The target is the immunity protein Imm1 from Rhodobacterales, possibly a single domain of it. The site is a surface made largely of strands, with adjoining loops and a little helix. The binder is a nanobody, numbered sequentially along its chain rather than by an antibody scheme. Every structure and every change in binding described here is computed, not measured.

Target sequence: MQVTINGEPHSLTGVKEAERLLAQIEQTDDLEIWASEGDGSSLCALFNRHRGWLMFLRFEGDAGFSSRNPLKEESEGPEEIFVLSNGQVDSYPSSWTMERKIVFDAFLEFVTSGRRPANVDWHDDT

Starting nanobody: QVQLVETGGGLVQPGGSLRLSCTASGFTGGFHLATWYRQAPGKQRELVAVINTPAGATNYTDSVRGRFTISRDNTKNMVYLQMNSLKPEDTAVYYCNVNSRDSWGQGTQVTVSS

A model of the two together, with the target as the first chain:
């Protein structure tokens, strides 16, 4: 499994390596994490200090699927801001984001199973 | 509060070219996903082209592959669609969208007729 964290490449060969890596970065505020599976699918996780957000792609160029949080009310409050490793700044409604732990757990599920995380509410962007 | 403004449409002969532009505003950051859709009278809105910025990848519906090119300028929140070798069946109102938001502009009319 090929993983990048803020643009830094990592090769993971097992679940223990994945857990160790995630534990090392758990306290980092701004994260852009990618995992790529051999079948062409990938998962992107973005984190800021407070929240995380997910995108799943079935193949390169896919419009994909993005996370939603039905438990968080839609609000007119400020959007959550995420800083990507290339300097790009993206923003999303807070109702699209989840607690950081939920996003880390979903990322670990993808890394270990190669399948789209099941405990995420996905919006079909295709 | 997200606003999308499409421009660049017009009347063109078969085989001609047009370049569509989309300005996205009403948010503080950029976007990870930009799409072009089109809708002909009496038909459903259909996806035409996709660009996924973090992945740096594009994709197209089969009927436009090789003829249309999507691109973007993140620093200006601009999305483009270069349309070459236009055919009458490309006649439609073209809409852009960013991050799959439920916010739409008025679109821009493309008419391909001799």
């Amino acid at each position: 499994m090929q993983v990048t964290i803020n643009g830094e490449p990592h090769s993971l060969t097992g679940v223990k390596e994945a857990e160790r890596l995630l534990a090392q970065i758990e306290q980092t505020d701004d994260l852009e994490i990618w995992a790529s599976e051999g079948d062409g699918s990938s998962l992107c996780a973005l984190f800021n200090r407070h929240r995380g957000w997910l995108m799943f792609l079935r193949f390169e160029g896919d419009a994909g699927f993005s996370s939603r949080n039905p438990l968080k009310e839609e609000s007119e409050g400020p959007e959550e801001i995420f800083v990507l490793s290339n300097g790009q700044v993206d923003s999303y409604p807070s109702s699209w984001t989840m607690e950081r732990k939920i996003v880390f757990d979903a990322f670990l599920e993808f890394v270990t199973s190669g399948r789209r995380p099941a405990n995420v509410d996905w919006h079909d962007d295709t | 509060q997200v606003q999308l403004v499409e421009t660049g449409g017009g009347l063109v002969q078969p085989g001609g070219s047009l370049r569509l532009s989309c300005t996205a505003s009403g948010f503080t950051g950029g976007f990870h996903l930009a799409t072009w859709y089109r809708q002909a009278p009496g038909k459903q809105r259909e996806l035409v082209a996709v660009i996924n910025t973090p992945a740096g990848a594009t994709n197209y519906t089969d009927s436009v592959r090789g003829r249309f090119t999507i691109s973007r300028d993140n620093t200006k929140n601009m999305v483009y669609l270069q349309m070459n070798s236009l055919k009458p069946e490309d006649t439609a109102v073209y809409y852009c969208n960013v991050n799959s938001r439920d916010s739409w502009g008025q679109g821009t009319q493309v008419t391909v007729s001799s």

At the start, the binder's Gly30 pairs backbones with target Val89, and its His32 rests against target Trp53, Met55 and Tyr92. In CDR2, Pro54 meets target Trp34, while in CDR3, Arg101 forms a salt bridge with target Glu79. This design is the first running best, and all swaps are in the binder.

Status of p.Gly29Ala/p.Phe31Tyr/p.Ala55Val/p.Ser100Gly: predicted affinity diminished versus the running best. Gly100 lacks the hydroxyl of Ser100 and loses the hydrogen bond to target Asp125. Tyr31 keeps a backbone bond to target Gln88 but not Asp90, and neither Ala29 nor Val55 makes steady contact. The lost bonds may explain the decline.

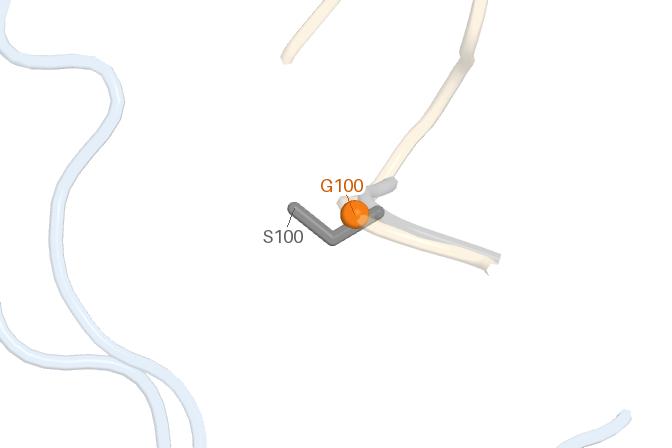
Site of p.Ser100Gly, old binder overlaid on the new pose, with the old side chain gray and the new residue orange; target residues, blue in close-ups, are too distant to appear. Each close-up shows one of several predicted models, with close polar atoms joined by dashes; the discussion ignores those that don't recur across predictions.

The model says p.His32Tyr/p.Pro54Leu greatly strengthens the interface. In CDR1, Tyr32 keeps the histidine's neighbors, though not its hydrogen bond to target Tyr92. Where Pro54 reached only target Trp34, Leu54 also meets Glu32, Cys44, Leu46, Trp53, Met55 and Leu84. Filling this mostly hydrophobic pocket probably drives the gain, though the swaps come together. This becomes the running best.

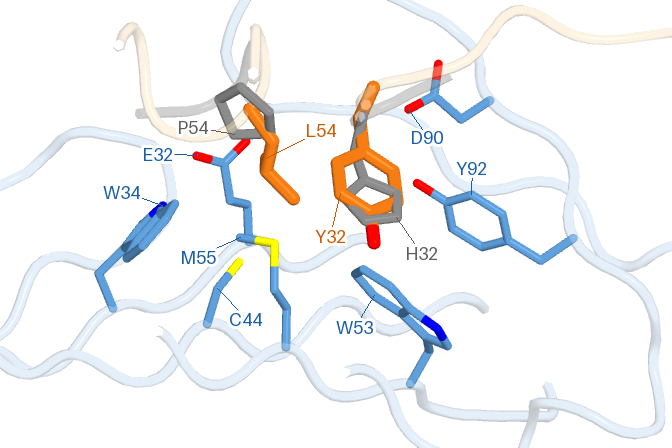
p.His32Tyr/p.Pro54Leu among target Trp34, Cys44, Trp53, Met55 and Tyr92.

Predicted affinity after p.Phe31Leu/p.Asn59Asp: sharply reduced. Leu31 loses the backbone bond to target Gln88. In CDR2, Asp59 still lies against target Gly61, but brings negative charge to a loop containing Glu60, which may add to the cost.

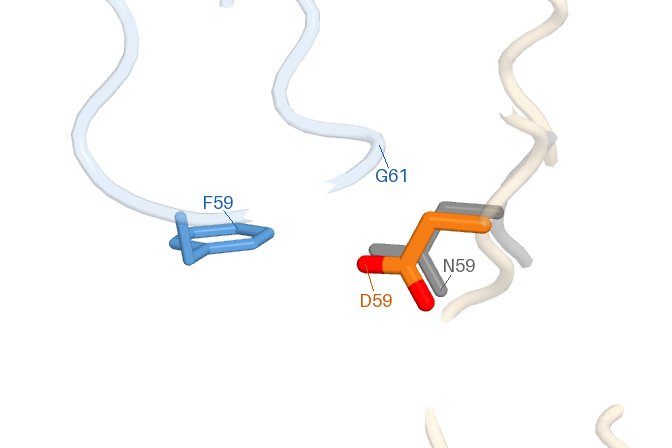
p.Asn59Asp beside target Phe59 and Gly61.

As modelled, the p.Gly30Lys/p.Ser100Leu variant may well bind far less tightly than the running best. No reliable placement emerges, so the new contacts are unknown. Gly30 had paired with the backbone of target Val89, and Ser100 had bonded to target Asp125. A side chain at 30 might obstruct that close pairing.

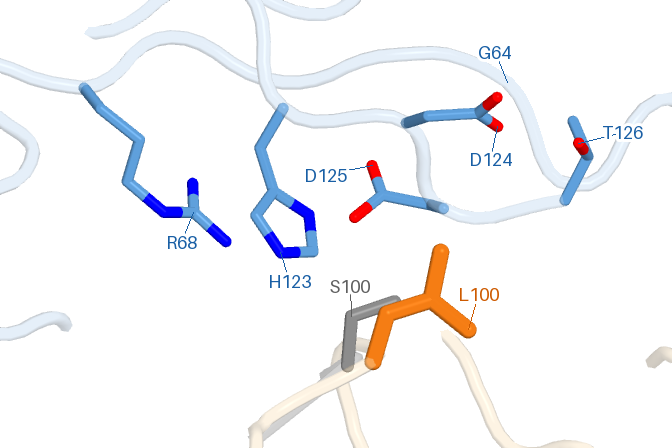
p.Ser100Leu overlaid on the earlier pose, near target Arg68, His123 and Asp125.

The predicted outcome of p.Leu33Asn/p.Leu54Lys/p.Ala57Asn/p.Arg101Gln is a large loss. Lys54 forms a salt bridge with target Asp90 but gives up much of the pocket, and neutral Gln101 loses the bridge to target Glu79. Asn33 trades contact with target Asp125 for a bond to the Ala63 backbone, and Asn57 meets target Glu60. The new contacts apparently cannot repay those sacrificed.

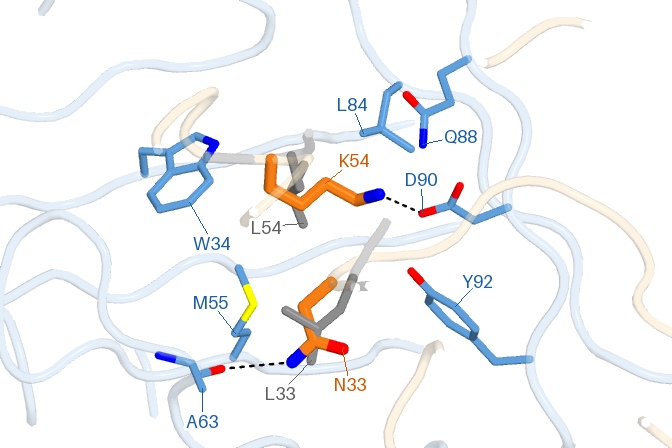
p.Leu33Asn/p.Leu54Lys with target Trp34, Met55, Ala63 and Asp90.

For p.Phe31Ser/p.Leu33Trp, the computed binding call is much weakened relative to the running best. Phe31 had a backbone bond to target Gln88, and Leu33 lay against target Asp125. Shrinking one and enlarging the other may reshape CDR1, but the pose is too uncertain to tell.

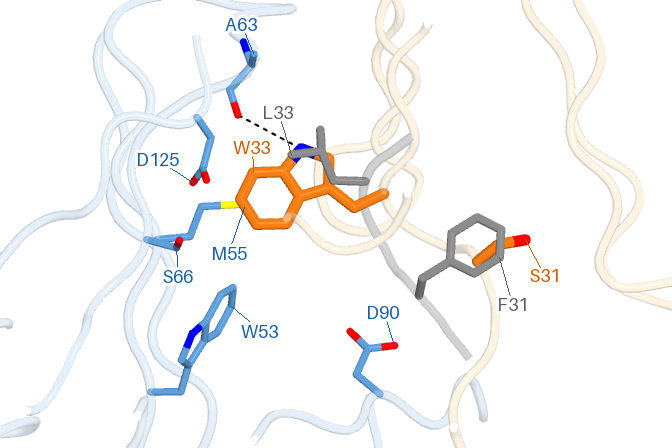
p.Phe31Ser/p.Leu33Trp near target Ala63, Asp90 and Asp125.

Status of p.Gly29Ala/p.Leu33Ile/p.Thr53Glu/p.Asn99Asp: predicted affinity diminished. Ala29 keeps its backbone bond to target Ser91 and adds contact with Val89 and Asp90, while Ile33 loses target Asp125. Glu53 still only grazes target Gln88, and Asp99 stays against target Trp96. Adding acids near an acidic surface may contribute to the loss.

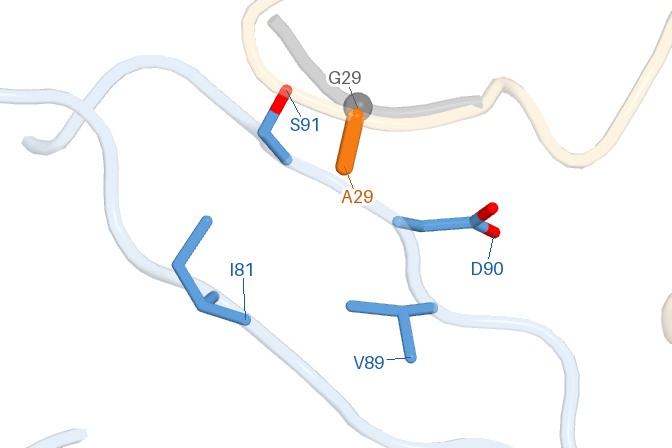
p.Gly29Ala beside target Val89, Asp90 and Ser91.

The model says p.Asn52Glu/p.Ala55Val greatly weakens the interface. The binder adopts a different pose. Asn52 had skimmed target Met55, Leu57 and Asp62, whereas Glu52 sits near target Glu60, where repulsion is likely. Position 55 moves from the fringe of target Trp34 and Leu57 to that of Ser85 and Asn86.

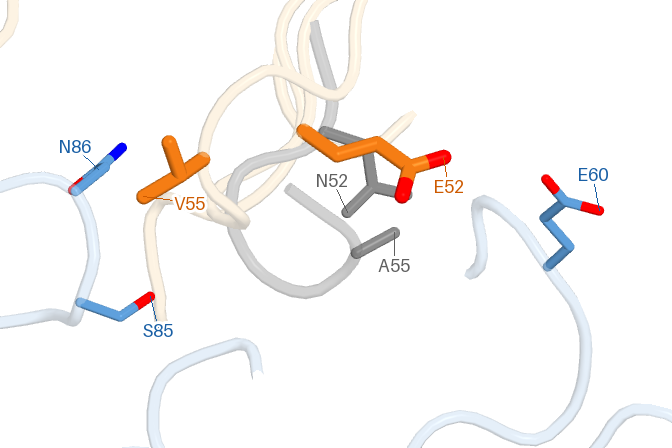
p.Asn52Glu/p.Ala55Val near target Glu60, Ser85 and Asn86, with the old binder overlaid on the new pose.

Predicted affinity after p.Thr28Ser/p.Leu54Val: essentially unchanged. The shorter Val54 retains only target Trp34, Met55 and Leu84. Ser28 gains a hydrogen bond to target Glu79, and the binder's Tyr32 gains bonds to target Ser66 and Asp125, perhaps compensating. A smaller aliphatic residue seems tolerable here, but the running best stays.

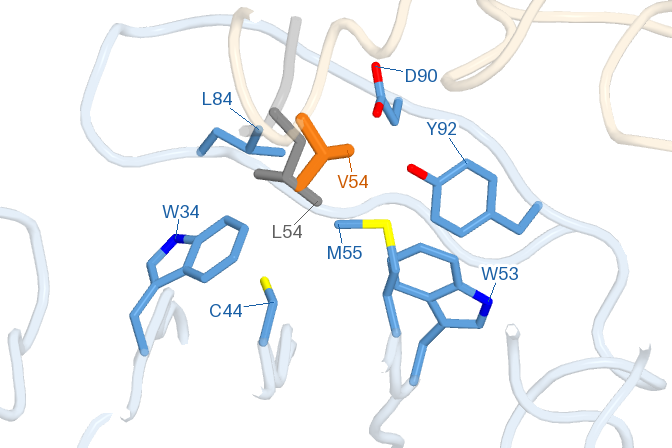
p.Leu54Val among target Trp34, Trp53, Met55 and Leu84.

As modelled, the p.Ala55Arg/p.Asn59Lys variant may well bind far less tightly. Arg55 reaches beyond the alanine, lying against target Trp34 and bonding to Ser36 and Ser42, but the binder's Leu54 loses target Glu32, Cys44 and Leu46. Lys59 trades target Gly61 for a position near the like-charged Arg58. Poorer pocket filling and repulsion could both count.

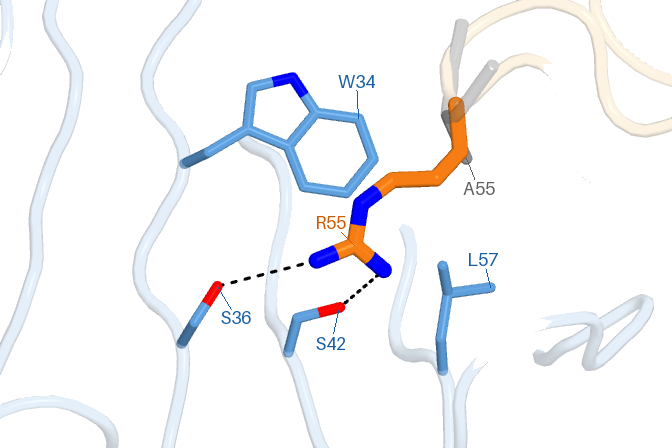
p.Ala55Arg with target Trp34, Ser36, Ser42 and Leu57.

The predicted outcome of p.Phe31Pro/p.Leu33Phe is a large loss. Phe33 keeps target Asp125 and adds Ala63, but Pro31 loses the backbone bond to target Gln88 and all steady contact. Proline has no amide hydrogen and restricts the backbone, so it may distort CDR1.

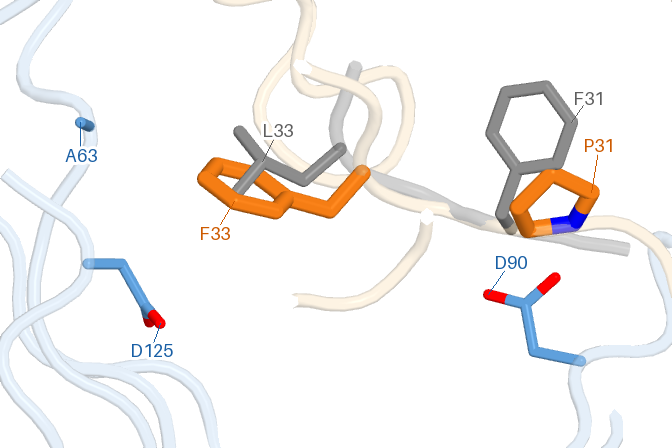
p.Phe31Pro/p.Leu33Phe near target Ala63, Asp90 and Asp125.

For p.Gly30Leu/p.Arg101Glu, the computed binding call is much weakened. The model finds no dependable pose. The earlier contacts suggest two problems: added bulk where Gly30 paired with target Val89, and a reversed charge where Arg101 met target Glu79.

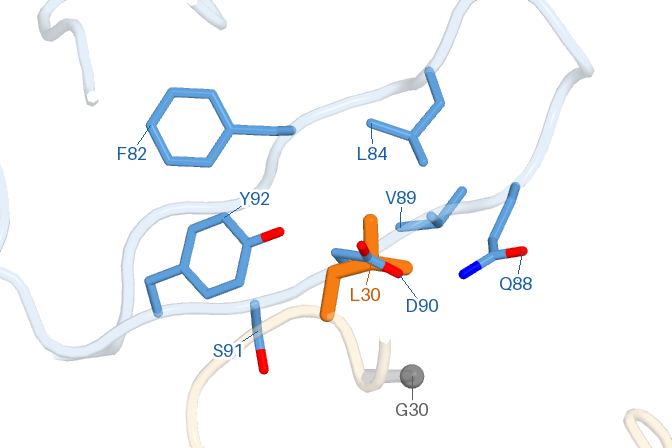
p.Gly30Leu overlaid on the earlier pose, beside target Gln88, Val89, Asp90 and Ser91.

Status of p.Ala57Ser/p.Ser100Ile: predicted affinity improved. Ser57 remains peripheral, near target Gly61. Ile100 exchanges the serine's bond to target Asp125 for a backbone bond to Arg68 and nonpolar contact with Trp96. The binder's Asn99 now bonds to the target's Asp125 backbone, and its Asp102 to target His123. The gain plausibly comes from this resettling of CDR3, and the design becomes the running best.

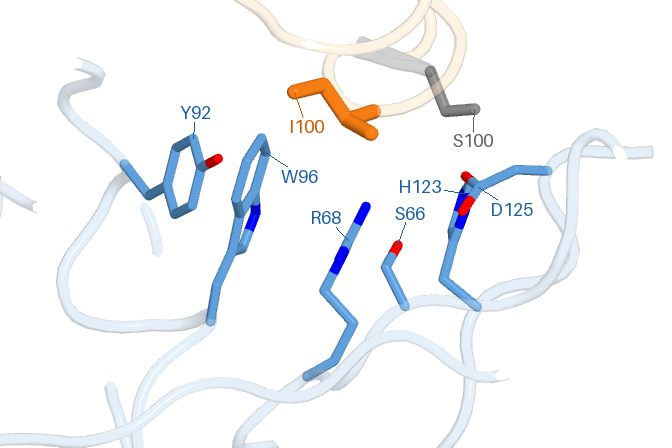
p.Ser100Ile among target Arg68, Trp96, His123 and Asp125.

The model says p.Gly30Arg/p.Leu54Tyr/p.Ser57Lys/p.Arg101Asn greatly weakens the interface. No trustworthy pose results. Besides changing the peripheral Ser57, these swaps disturb the backbone pairing at target Val89, the Trp34 pocket and the Glu79 salt bridge at once, so no single cause can be assigned.

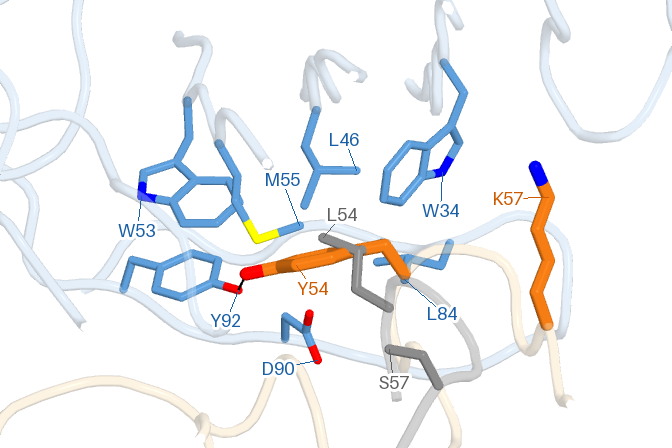
p.Leu54Tyr/p.Ser57Lys near target Trp34, Trp53, Met55 and Leu84.

Predicted affinity after p.Ala34Ser/p.Ile100Ala: about the same. Binder position 34 makes no steady contact before or after. Ala100 gives up target Arg68 and Trp96 and settles against Asp125, which the binder's Asn99 releases. Isoleucine's bulk appears dispensable, but the running best stays.

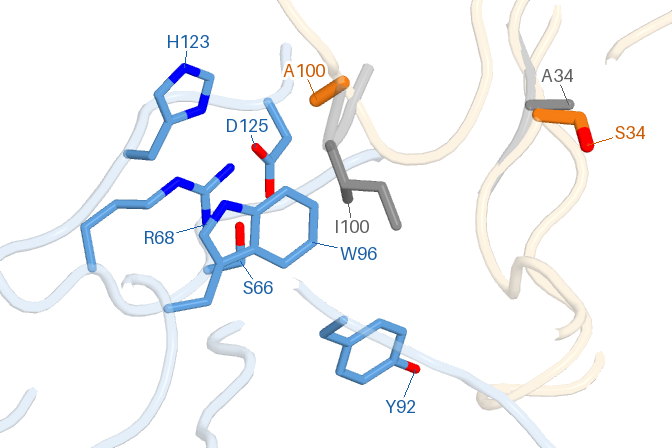
p.Ala34Ser/p.Ile100Ala near target Arg68, Trp96 and Asp125.

As modelled, the p.Tyr32His/p.Asn99Ala variant may well bind as tightly as the running best. His32 loses target Met55 but keeps Trp53 and regains the hydrogen bond to Tyr92. Ala99 shifts from target Asp125 to Trp96. Neither swap is kept, though the tie supports the inference that Leu54 supplied most of the earlier large gain.

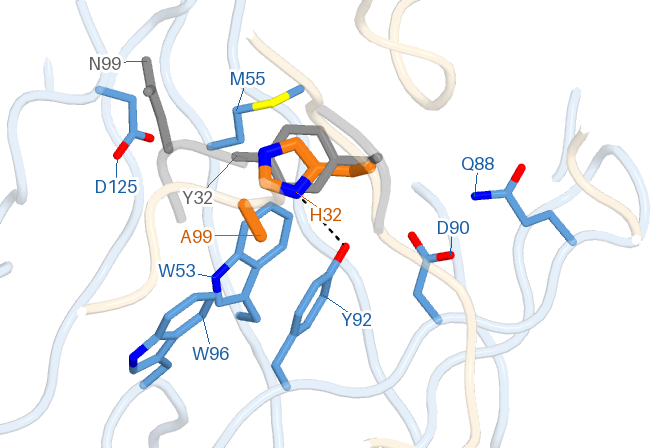
p.Tyr32His/p.Asn99Ala with target Trp53, Tyr92, Trp96 and Asp125.

The predicted outcome of p.Tyr32Phe/p.Ala34Ser/p.Asn99Gly/p.Ile100Ala is an improvement. Phe32 holds target Trp53, Met55 and Tyr92 without a hydroxyl. Gly99 releases target Asp125, Ala100 keeps the backbone bond to target Arg68, and Ser34 stays out of contact. The binder's Arg101 adds target Pro93. Since p.Ala34Ser/p.Ile100Ala made little difference, Phe32 or Gly99 probably matters, but the contacts do not clearly explain the gain. This becomes the running best.

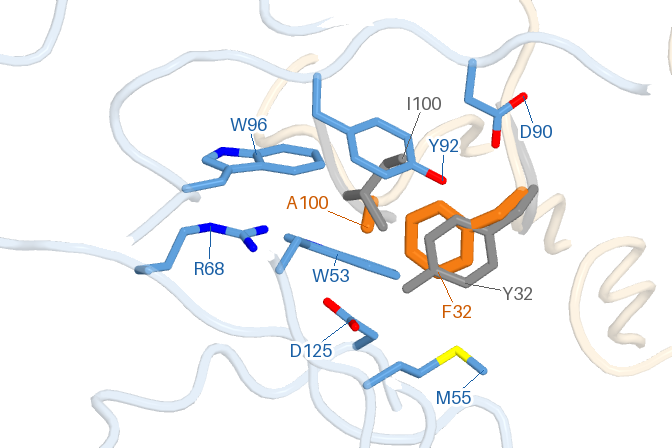
p.Tyr32Phe/p.Ile100Ala among target Trp53, Met55, Arg68 and Tyr92.

For p.Asn52Asp/p.Leu54Tyr/p.Ser57Leu/p.Asn59Gly, the computed binding call is much weakened. This remodelled CDR2 yields no credible pose. Tyrosine may be too large for the pocket Leu54 filled, and glycine removes the amide that presumably bonded to target Gly61. The effects of Asp52 and Leu57, at previously marginal positions, cannot be separated.

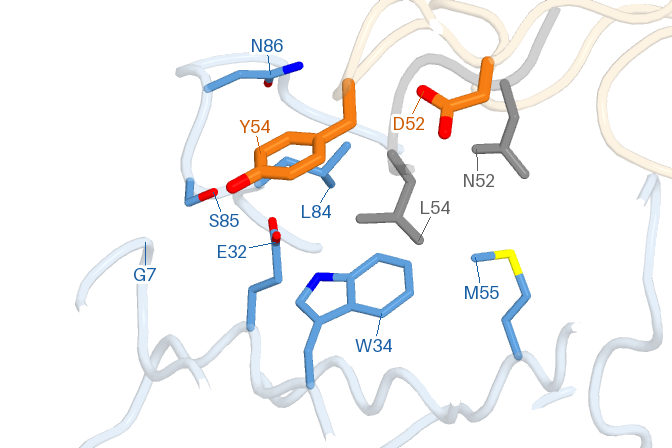
p.Asn52Asp/p.Leu54Tyr overlaid on the earlier pose, near target Trp34, Met55 and Leu84.

The best design overall carries p.His32Phe/p.Ala34Ser/p.Pro54Leu/p.Ala57Ser/p.Asn99Gly/p.Ser100Ala. It is predicted to bind far better than the start, with a confidently modelled interface.

Final nanobody: QVQLVETGGGLVQPGGSLRLSCTASGFTGGFFLSTWYRQAPGKQRELVAVINTLAGSTNYTDSVRGRFTISRDNTKNMVYLQMNSLKPEDTAVYYCNVGARDSWGQGTQVTVSS

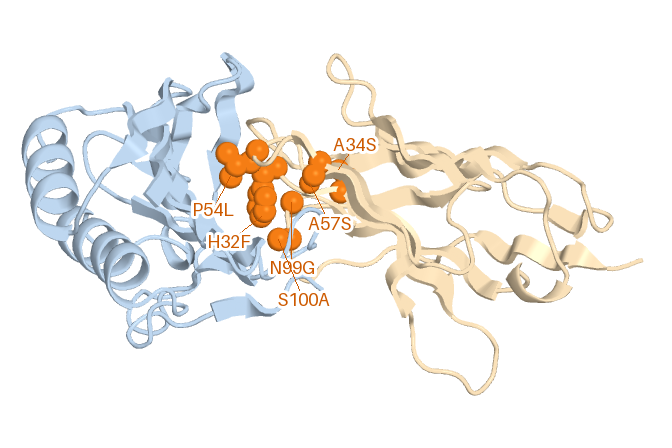
The final complex, target pale blue and binder pale orange, with side chains that differ from the start as orange spheres.

The predictions favor an aliphatic side chain at binder position 54, preferably leucine, in the pocket around target Trp34, and a ring at 32 against target Trp53, Met55 and Tyr92. They favor Gly30 and Phe31 along the target's Gln88 to Asp90 strand, Leu33 by Asp125, Asn59 at Gly61, and Arg101 opposite Glu79. Small residues suit 99 and 100 together, although 100 also accepts isoleucine.

The predictions disfavor designs with long side chains at 30, lysine or tyrosine at 54, an acid at 52, more bulk at 55, either charge at 59, or replacements for Phe31, Leu33 or Arg101. Because the swaps come in groups, each warning is an inference about its position.